# Shaping a nanobody against a Helicobacter HP0268 protein

The surface this nanobody covers is a patch of beta strands and neighbouring loops on an HP0268 domain-containing protein from Helicobacter. It mixes aromatic rings, charged side chains and exposed backbone. All structures and binding outcomes here come from prediction, and none has been measured.

Target sequence, possibly one domain of the protein: MDFKLAKSTSQSAETTITLKEIQESVKDQEKFFYFSNENNHKDLLKIVEQFNKSGRSAYLREAKFGLDEKEYIYELHII

Starting nanobody: QVQLQESGGGLVQAGGSLRLSCAASGHTFSTRPMGWFRQAPGKEREFVGAILVKIDYASYADSVKDRFTISRDNAKNTVYLEMNNLKPEDTAVYYCAAASPSALNFGNEAGIQYWGQGTQVTVSS

The predicted pose of the binder on its target:
Amino acid sequence: MDFKLAKSTSQSAETTITLKEIQESVKDQEKFFYFSNENNHKDLLKIVEQFNKSGRSAYLREAKFGLDEKEYIYELHII
Amino acid sequence: QVQLQESGGGLVQAGGSLRLSCAASGHTFSTRPMGWFRQAPGKEREFVGAILVKIDYASYADSVKDRFTISRDNAKNTVYLEMNNLKPEDTAVYYCAAASPSALNFGNEAGIQYWGQGTQVTVSS
């Protein structure tokens, strides 16, 4: 399952990441990931569940940057 | 403690361009969402745009979308607001703002922890 990362201000190309890639990137350190609002919220919650099963705290929240409720991205915080 | 200092304001003719700078200190630049607000005379301060510096993600108010660009220079701990095709209604005091590291809503002032002193932009017709 591929998750869409939030686009940067300088890029128009979509980038994806898998759960395995997230796990390899995090290892045993605190890390943040930012996902596009095009992802299914329930699918992103599965990432939280996997980290919780491994004994790690993980939180999924919405980051809103403007007054438009559609202008948001997801923040995944793994502790 | 974060300290923010805006510069680059001034008088410009309609259709012109101006670049504002916001120098940040206090070693929190890379961890905080940064943004710009503006306040025209007699009006409430309003959101202009914000950048999540960590991932170079920016979002803008509809009124300035496609005319304004937020960028940053991490080496100088500085955020920029590039304003193009300026209109008289863009006349305002522009404030640099830093949100708390955990803030996730930047479209209002509730998540803003630090403000700059402001810089005046005047657009003549």

Numbering runs sequentially along each chain and follows no antibody scheme. At the start, the binder's F47, L52, Y57, S59 and F106 gather around target F65. Of the three binding loops, CDR2 covers target Y34, while CDR3 forms backbone hydrogen bonds with target K64. Each mutant is built on and compared with the baseline, the best design so far.

## CDR1, CDR2 and the aromatic patch

What happens with K to V at position 54 and Y to R at position 57?

Prediction: The mutant ranks worse, so the starting design remains the baseline. Binder K54 lies against target Y34 and hydrogen-bonds to it, while binder Y57 touches target A6, K7, F65 and I73. The mutant cannot be placed reliably on the target, and neither change can be blamed alone.

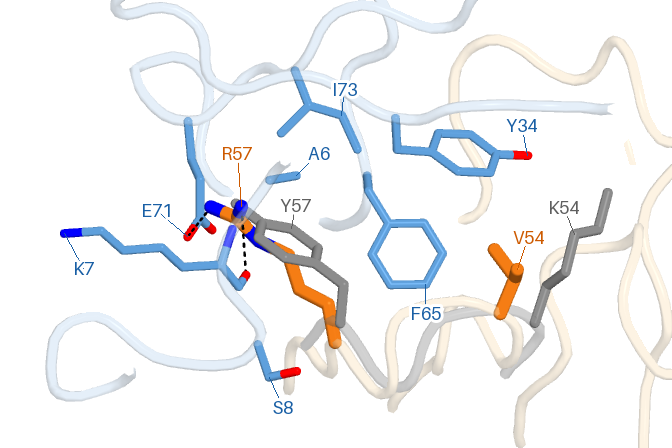
K to V at position 54 and Y to R at position 57, with old side chains gray, new ones orange, and target residues including K7, Y34 and F65 blue. These views use one predicted model apiece and draw its polar contacts as dashes; the text follows the consensus of the predictions, so the two can differ.

What does P to I at position 33 do?

Prediction: The modelled interaction gets stronger, and I33 joins the baseline. The CDR1 proline has no lasting contact, whereas isoleucine reaches target F65, probably adding hydrophobic cover to the ring. Next door, binder R32 now lies against target F32 and E75, although it also nears the like-charged target R61.

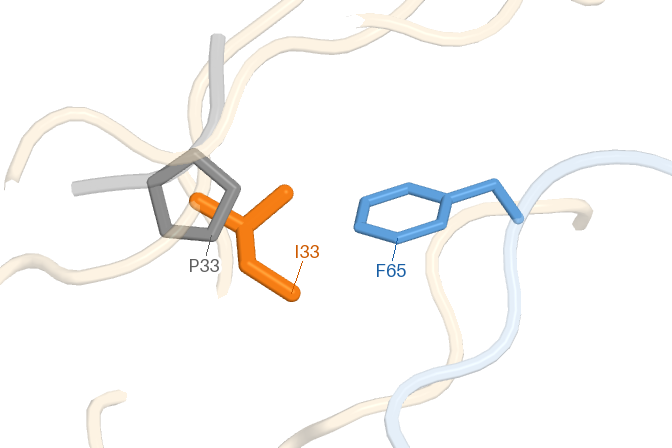
P to I at position 33, beside target F65.

How about R to G at position 32 with I to L at position 55?

Prediction: This pair is predicted to bind far more weakly and is dropped. In the baseline, binder R32 rests on target F32 and forms a salt bridge with target E75, and binder I55 touches target Y34. Glycine cannot replace those arginine contacts, a plausible cost, but the mutant's placement is uncertain and leucine may contribute.

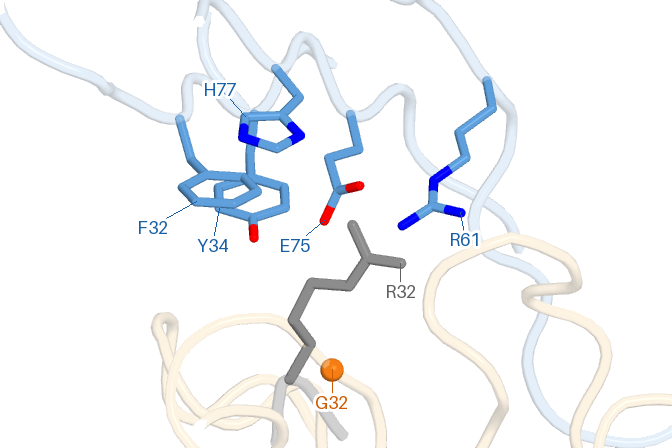
R to G at position 32, with target F32, R61 and E75.

What follows from L to W at position 52?

Prediction: It ranks worse, and leucine stays. Binder L52 sits against target Y34 and F65. Tryptophan may be too bulky for that space, though there is no dependable model of the complex to confirm it.

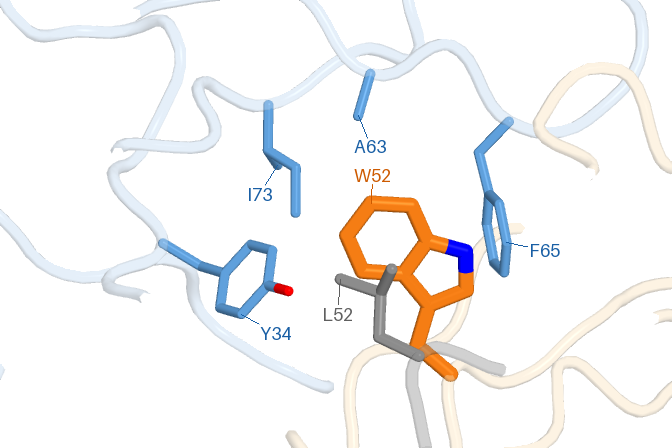
L to W at position 52, among target Y34, A63, F65 and I73.

## Around the rim of the site

What if Y to R at position 57 comes with S to G at position 102?

Prediction: The mutant is predicted to bind far more tightly, and both changes enter the baseline. Arginine keeps the tyrosine's contacts with target F65 and I73, and trades packing along target A6 to S8 for a hydrogen bond to the K7 backbone. In CDR3, where serine had no stable partner, the glycine backbone bonds to target R61. Binder I55 also gains a backbone bond to target S8, while binder F106 loses its bond to target K64. Arginine's polar reach and glycine's flexibility could both help, and their shares cannot be separated.

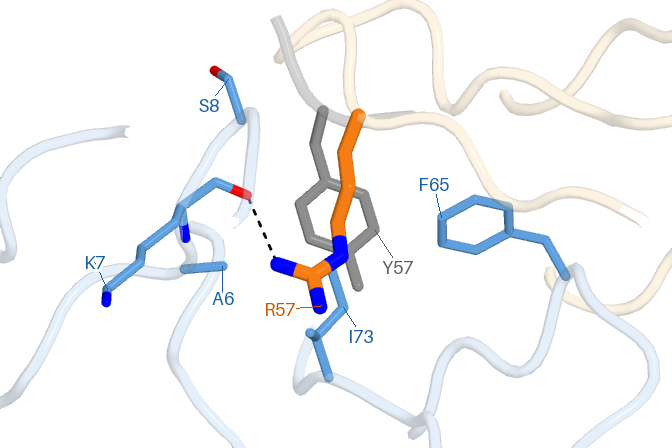
Y to R at position 57, with target A6, K7, S8, F65 and I73.

How does T to R at position 31 fare?

Prediction: The modelled interaction gets weaker, so threonine remains. Neither residue at this CDR1 position holds a consistent contact with the target, which leaves the result unexplained.

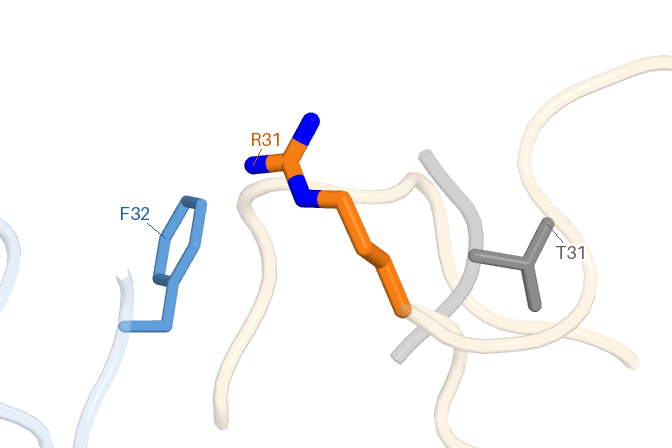
T to R at position 31, with target F32 and the old binder laid onto the new pose.

What comes of N to P at position 105?

Prediction: This mutant ranks better and becomes the baseline. The CDR3 asparagine only grazes target K64, while proline rests against target L67 and E69. Its ring restricts the backbone and may favor a turn that fits this target loop. Across the interface, the backbones of binder D56 and A58 gain hydrogen bonds to target T9, though CDR2 gives up some contact with target S8, Y34 and I73.

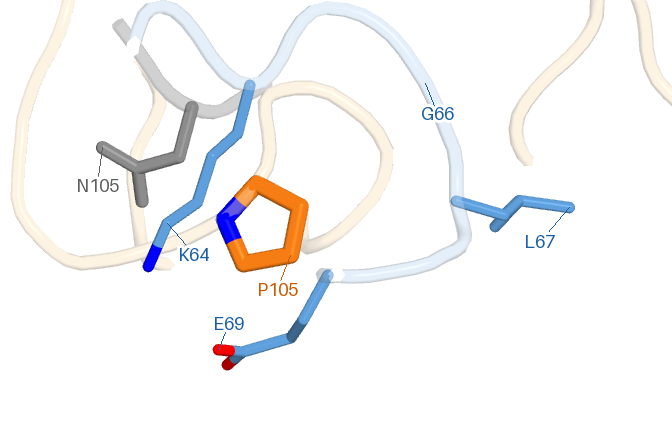
N to P at position 105, with target K64, G66, L67 and E69 and the old binder laid onto the new pose.

Where does T to R at position 31 lead when paired with G to T at position 107?

Prediction: The pair is predicted to bind more weakly, and neither change is kept. Binder position 31 still has no steady partner. In CDR3, G107 bonds backbone to backbone with target G66, and threonine replaces that bond with packing against target G66 and L67.

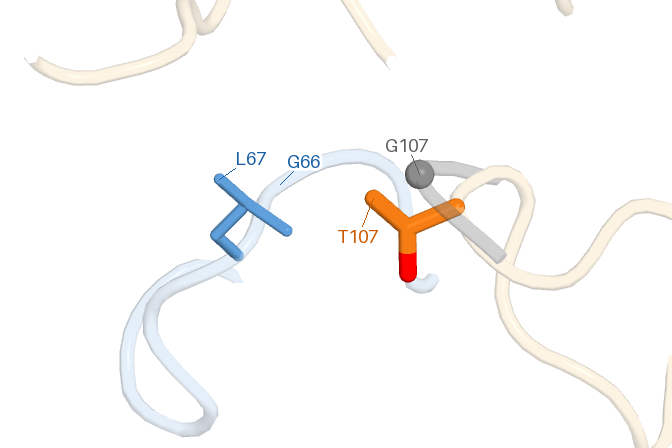
G to T at position 107, beside target G66 and L67.

And G to T at position 107 by itself?

Prediction: It also ranks worse, so glycine stays. The bond to target G66 again gives way to packing. As in the paired mutant, binder A103 loses its backbone bond to target K64, and binder F47 leaves target G66. A side chain here seems to hold the two backbones apart.

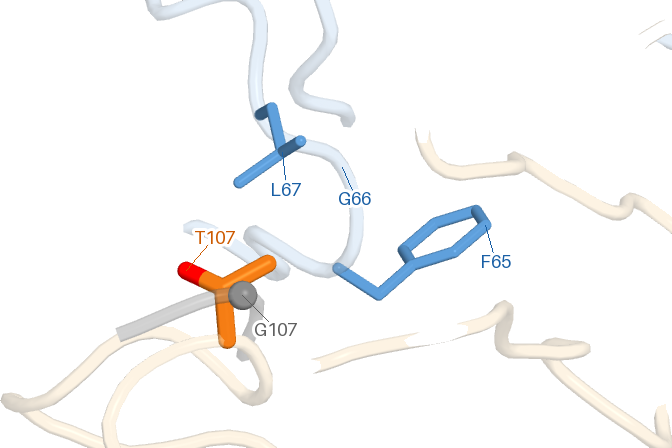
G to T at position 107, with target F65, G66 and L67.

## Where CDR2 and CDR3 meet the target's loops

What is the effect of A to L at position 58 with F to S at position 106?

Prediction: The modelled interaction gets much weaker, and the baseline stands. Leucine loses the alanine's backbone bond to target T9 and only brushes target S8 and F65. Serine bonds to the target G66 backbone but lacks the phenylalanine's packing against target F65 and its bond to target K64. Either loss could matter.

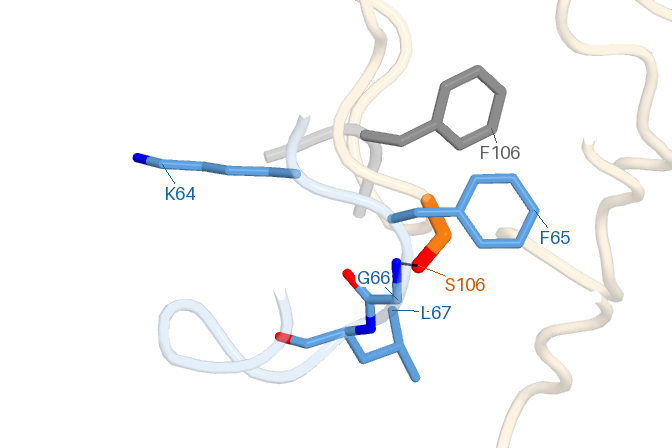
F to S at position 106, along target K64, F65, G66 and L67.

What does R to S at position 57 bring?

Prediction: The mutant is predicted to bind more weakly, so arginine is retained. Serine still touches target F65, but the hydrogen bond to the target K7 backbone disappears. Serine can donate such a bond, yet is probably too short to make this one.

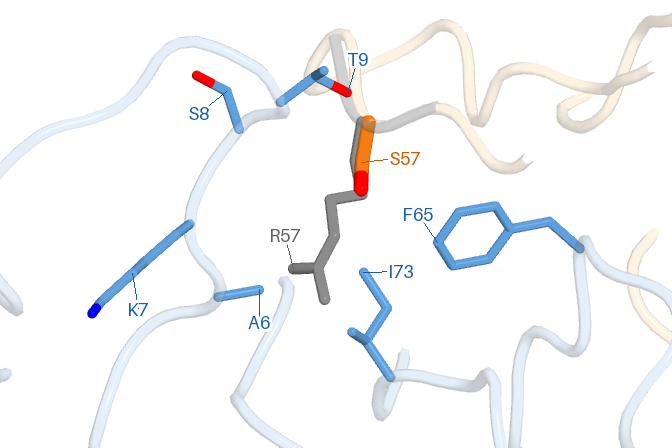
R to S at position 57, with target K7, F65 and I73.

How do D to T at position 56 and P to W at position 105 fare together?

Prediction: They rank far worse and are set aside. Threonine loses the aspartate's backbone bonds to target T9 and scarcely reaches target S8. Tryptophan lies against target K64 instead of the proline's partners, L67 and E69. Binder A58 and A103 lose backbone bonds too, suggesting that both loops sit less well.

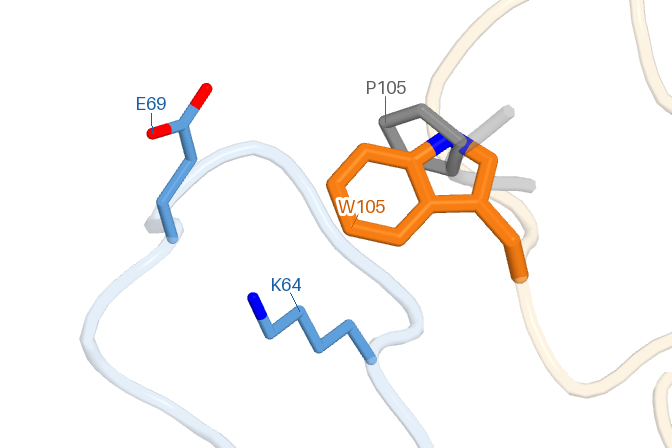
P to W at position 105, with target K64 and E69 and the old binder laid onto the new pose.

What about S to K at position 59?

Prediction: The modelled interaction gets weaker, and serine remains. This CDR2 serine touches target F65 and hydrogen-bonds to target E71. Lysine contacts target F65, G66 and E71, but forms neither that bond nor a salt bridge. A well-placed hydroxyl appears to be worth more here than a nearby opposite charge.

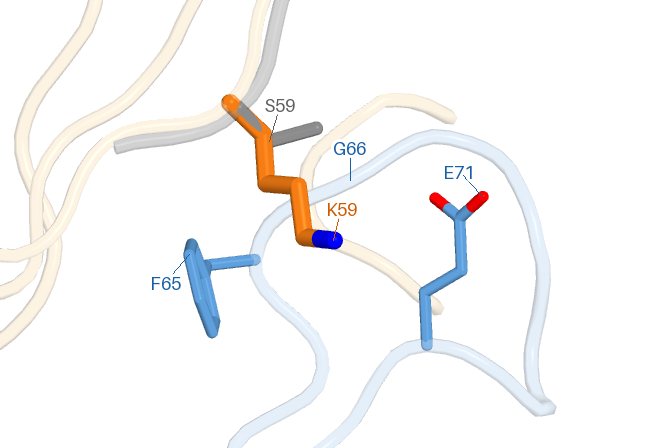
S to K at position 59, with target F65, G66 and E71.

## The centre of the site and the loops around it

What results from L to H at position 52 with G to Q at position 102?

Prediction: This mutant is predicted to bind far more weakly and is not kept. Leucine touches target F65 and I73, whereas the more polar histidine touches target Y34 and I73. At binder position 102, faint contacts with target E62 and K64 give way to a faint one with R61. Lost cover on target F65 or reduced freedom in CDR3 could be responsible.

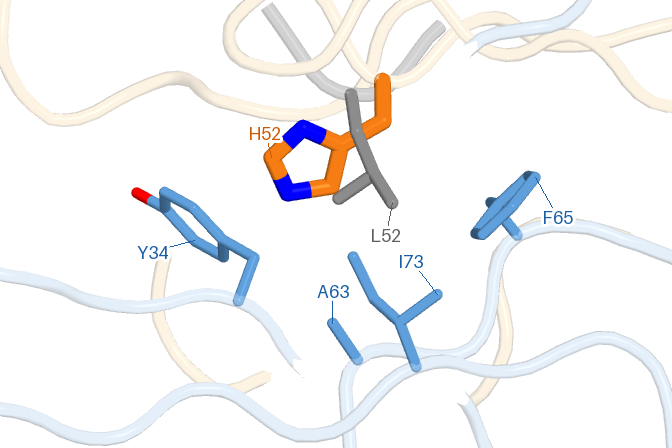
L to H at position 52, among target Y34, A63, F65 and I73.

How does the binder respond to F to T at position 106?

Prediction: It ranks far worse, so phenylalanine stays. Packing against target F65 and the backbone bond to target K64 both vanish, and threonine merely skims target G66 and L67. The binder shifts, and its R32 loses packing against target F32 and E75. The large ring probably helps set the position of the whole nanobody.

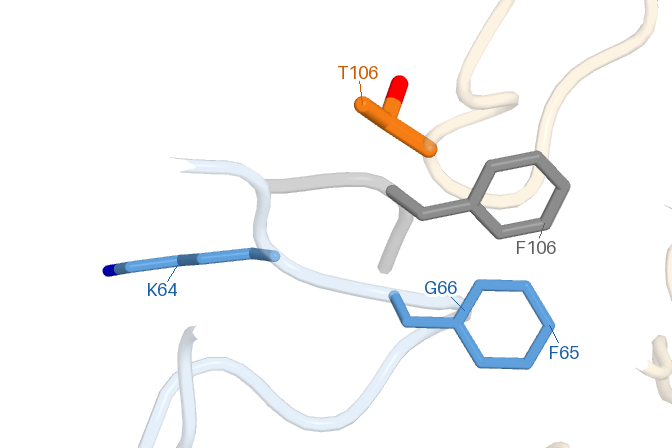
F to T at position 106, with target K64, F65 and G66.

What happens with D to E at position 56 and P to V at position 105?

Prediction: The modelled interaction gets weaker, leaving the baseline unchanged. Glutamate preserves the backbone bonds to target T9, but valine leaves target L67 and E69 and hardly meets K64. Binder A103 and G107 lose their backbone bonds as well. That pattern points toward the missing proline, although the change is not tested alone.

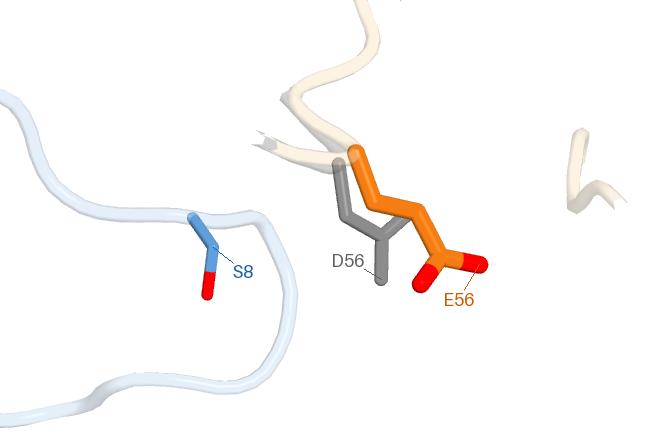
D to E at position 56, beside target S8.

What does F to I at position 29 do?

Prediction: The mutant is predicted to bind much more weakly and is discarded. Neither residue makes sustained contact with the target, yet nearby binder R32 loses its packing against target F32 and E75, and binder T31 now meets target F32. The phenylalanine may support the shape of CDR1 from within.

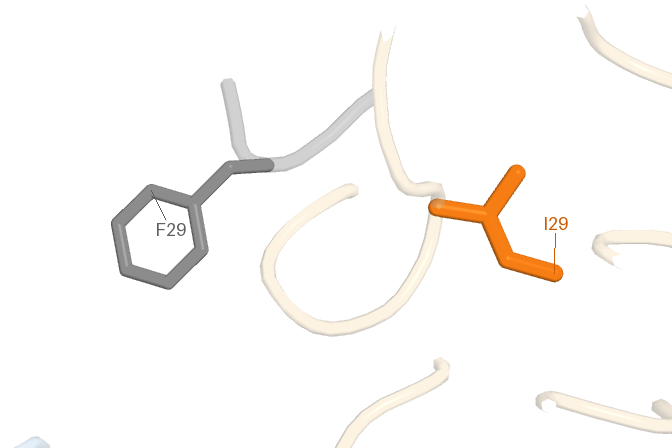
F to I at position 29, with the old binder laid onto the new pose and no target residue close enough to draw.

How does G to I at position 107 turn out?

Prediction: It ranks far worse, and glycine is kept. Like threonine, isoleucine presses against target G66 and L67 at the expense of the backbone bond. Binder D56 also loses its bonds to target T9, so the larger side chain may disturb the fit as far away as CDR2.

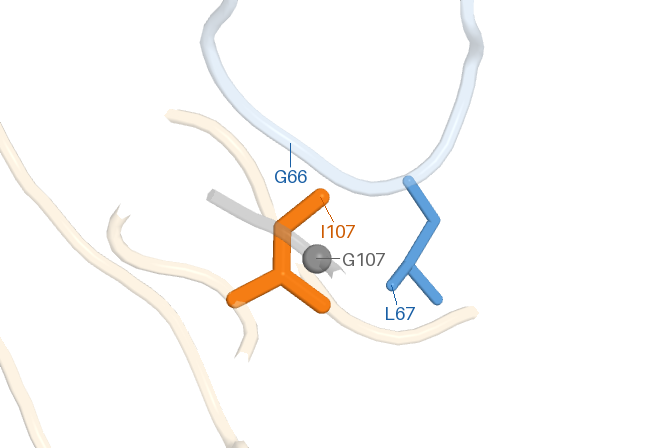
G to I at position 107, beside target G66 and L67.

## The whole interface

The best design carries P to I at position 33, Y to R at position 57, S to G at position 102 and N to P at position 105. It is predicted to bind far more tightly than the start, and its interface is modelled with confidence.

Final nanobody: QVQLQESGGGLVQAGGSLRLSCAASGHTFSTRIMGWFRQAPGKEREFVGAILVKIDRASYADSVKDRFTISRDNAKNTVYLEMNNLKPEDTAVYYCAAASPGALPFGNEAGIQYWGQGTQVTVSS

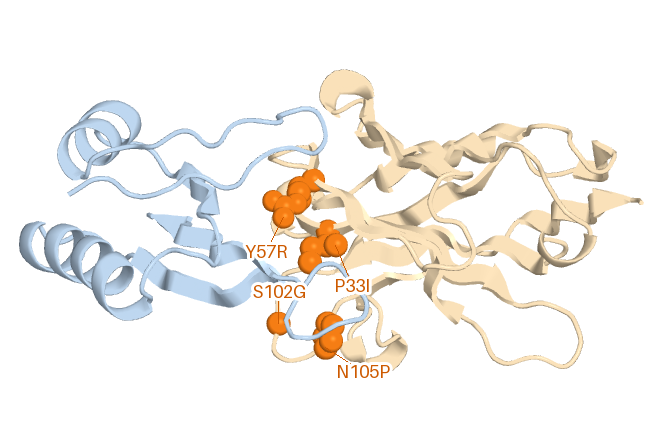
The final complex, with the target pale blue, the binder pale orange and the side chains that differ from the start as orange spheres.

The predictions favor a binder that surrounds target F65 with hydrophobic side chains: isoleucine at 33, leucine at 52 and especially phenylalanine at 106. Around this core, they favor polar groups of suitable length. Binder R57 reaches the target K7 backbone, binder S59 bonds to target E71, and binder R32 pairs with target E75.

They also favor close backbone contact, with binder positions 56 and 58 bonding to target T9, and binder positions 103, 106 and 107 to target K64 or G66. Proline at 105 and glycine at 107 suit this arrangement. Glycine at 102 may help too, though its gain is seen only alongside arginine at 57.

In these models, the binder changes to avoid are branched side chains at 107, small polar ones at 106, tryptophan at 52, serine at 57 and lysine at 59. Even positions without steady target contact matter, as the predictions favor keeping binder F29 and T31.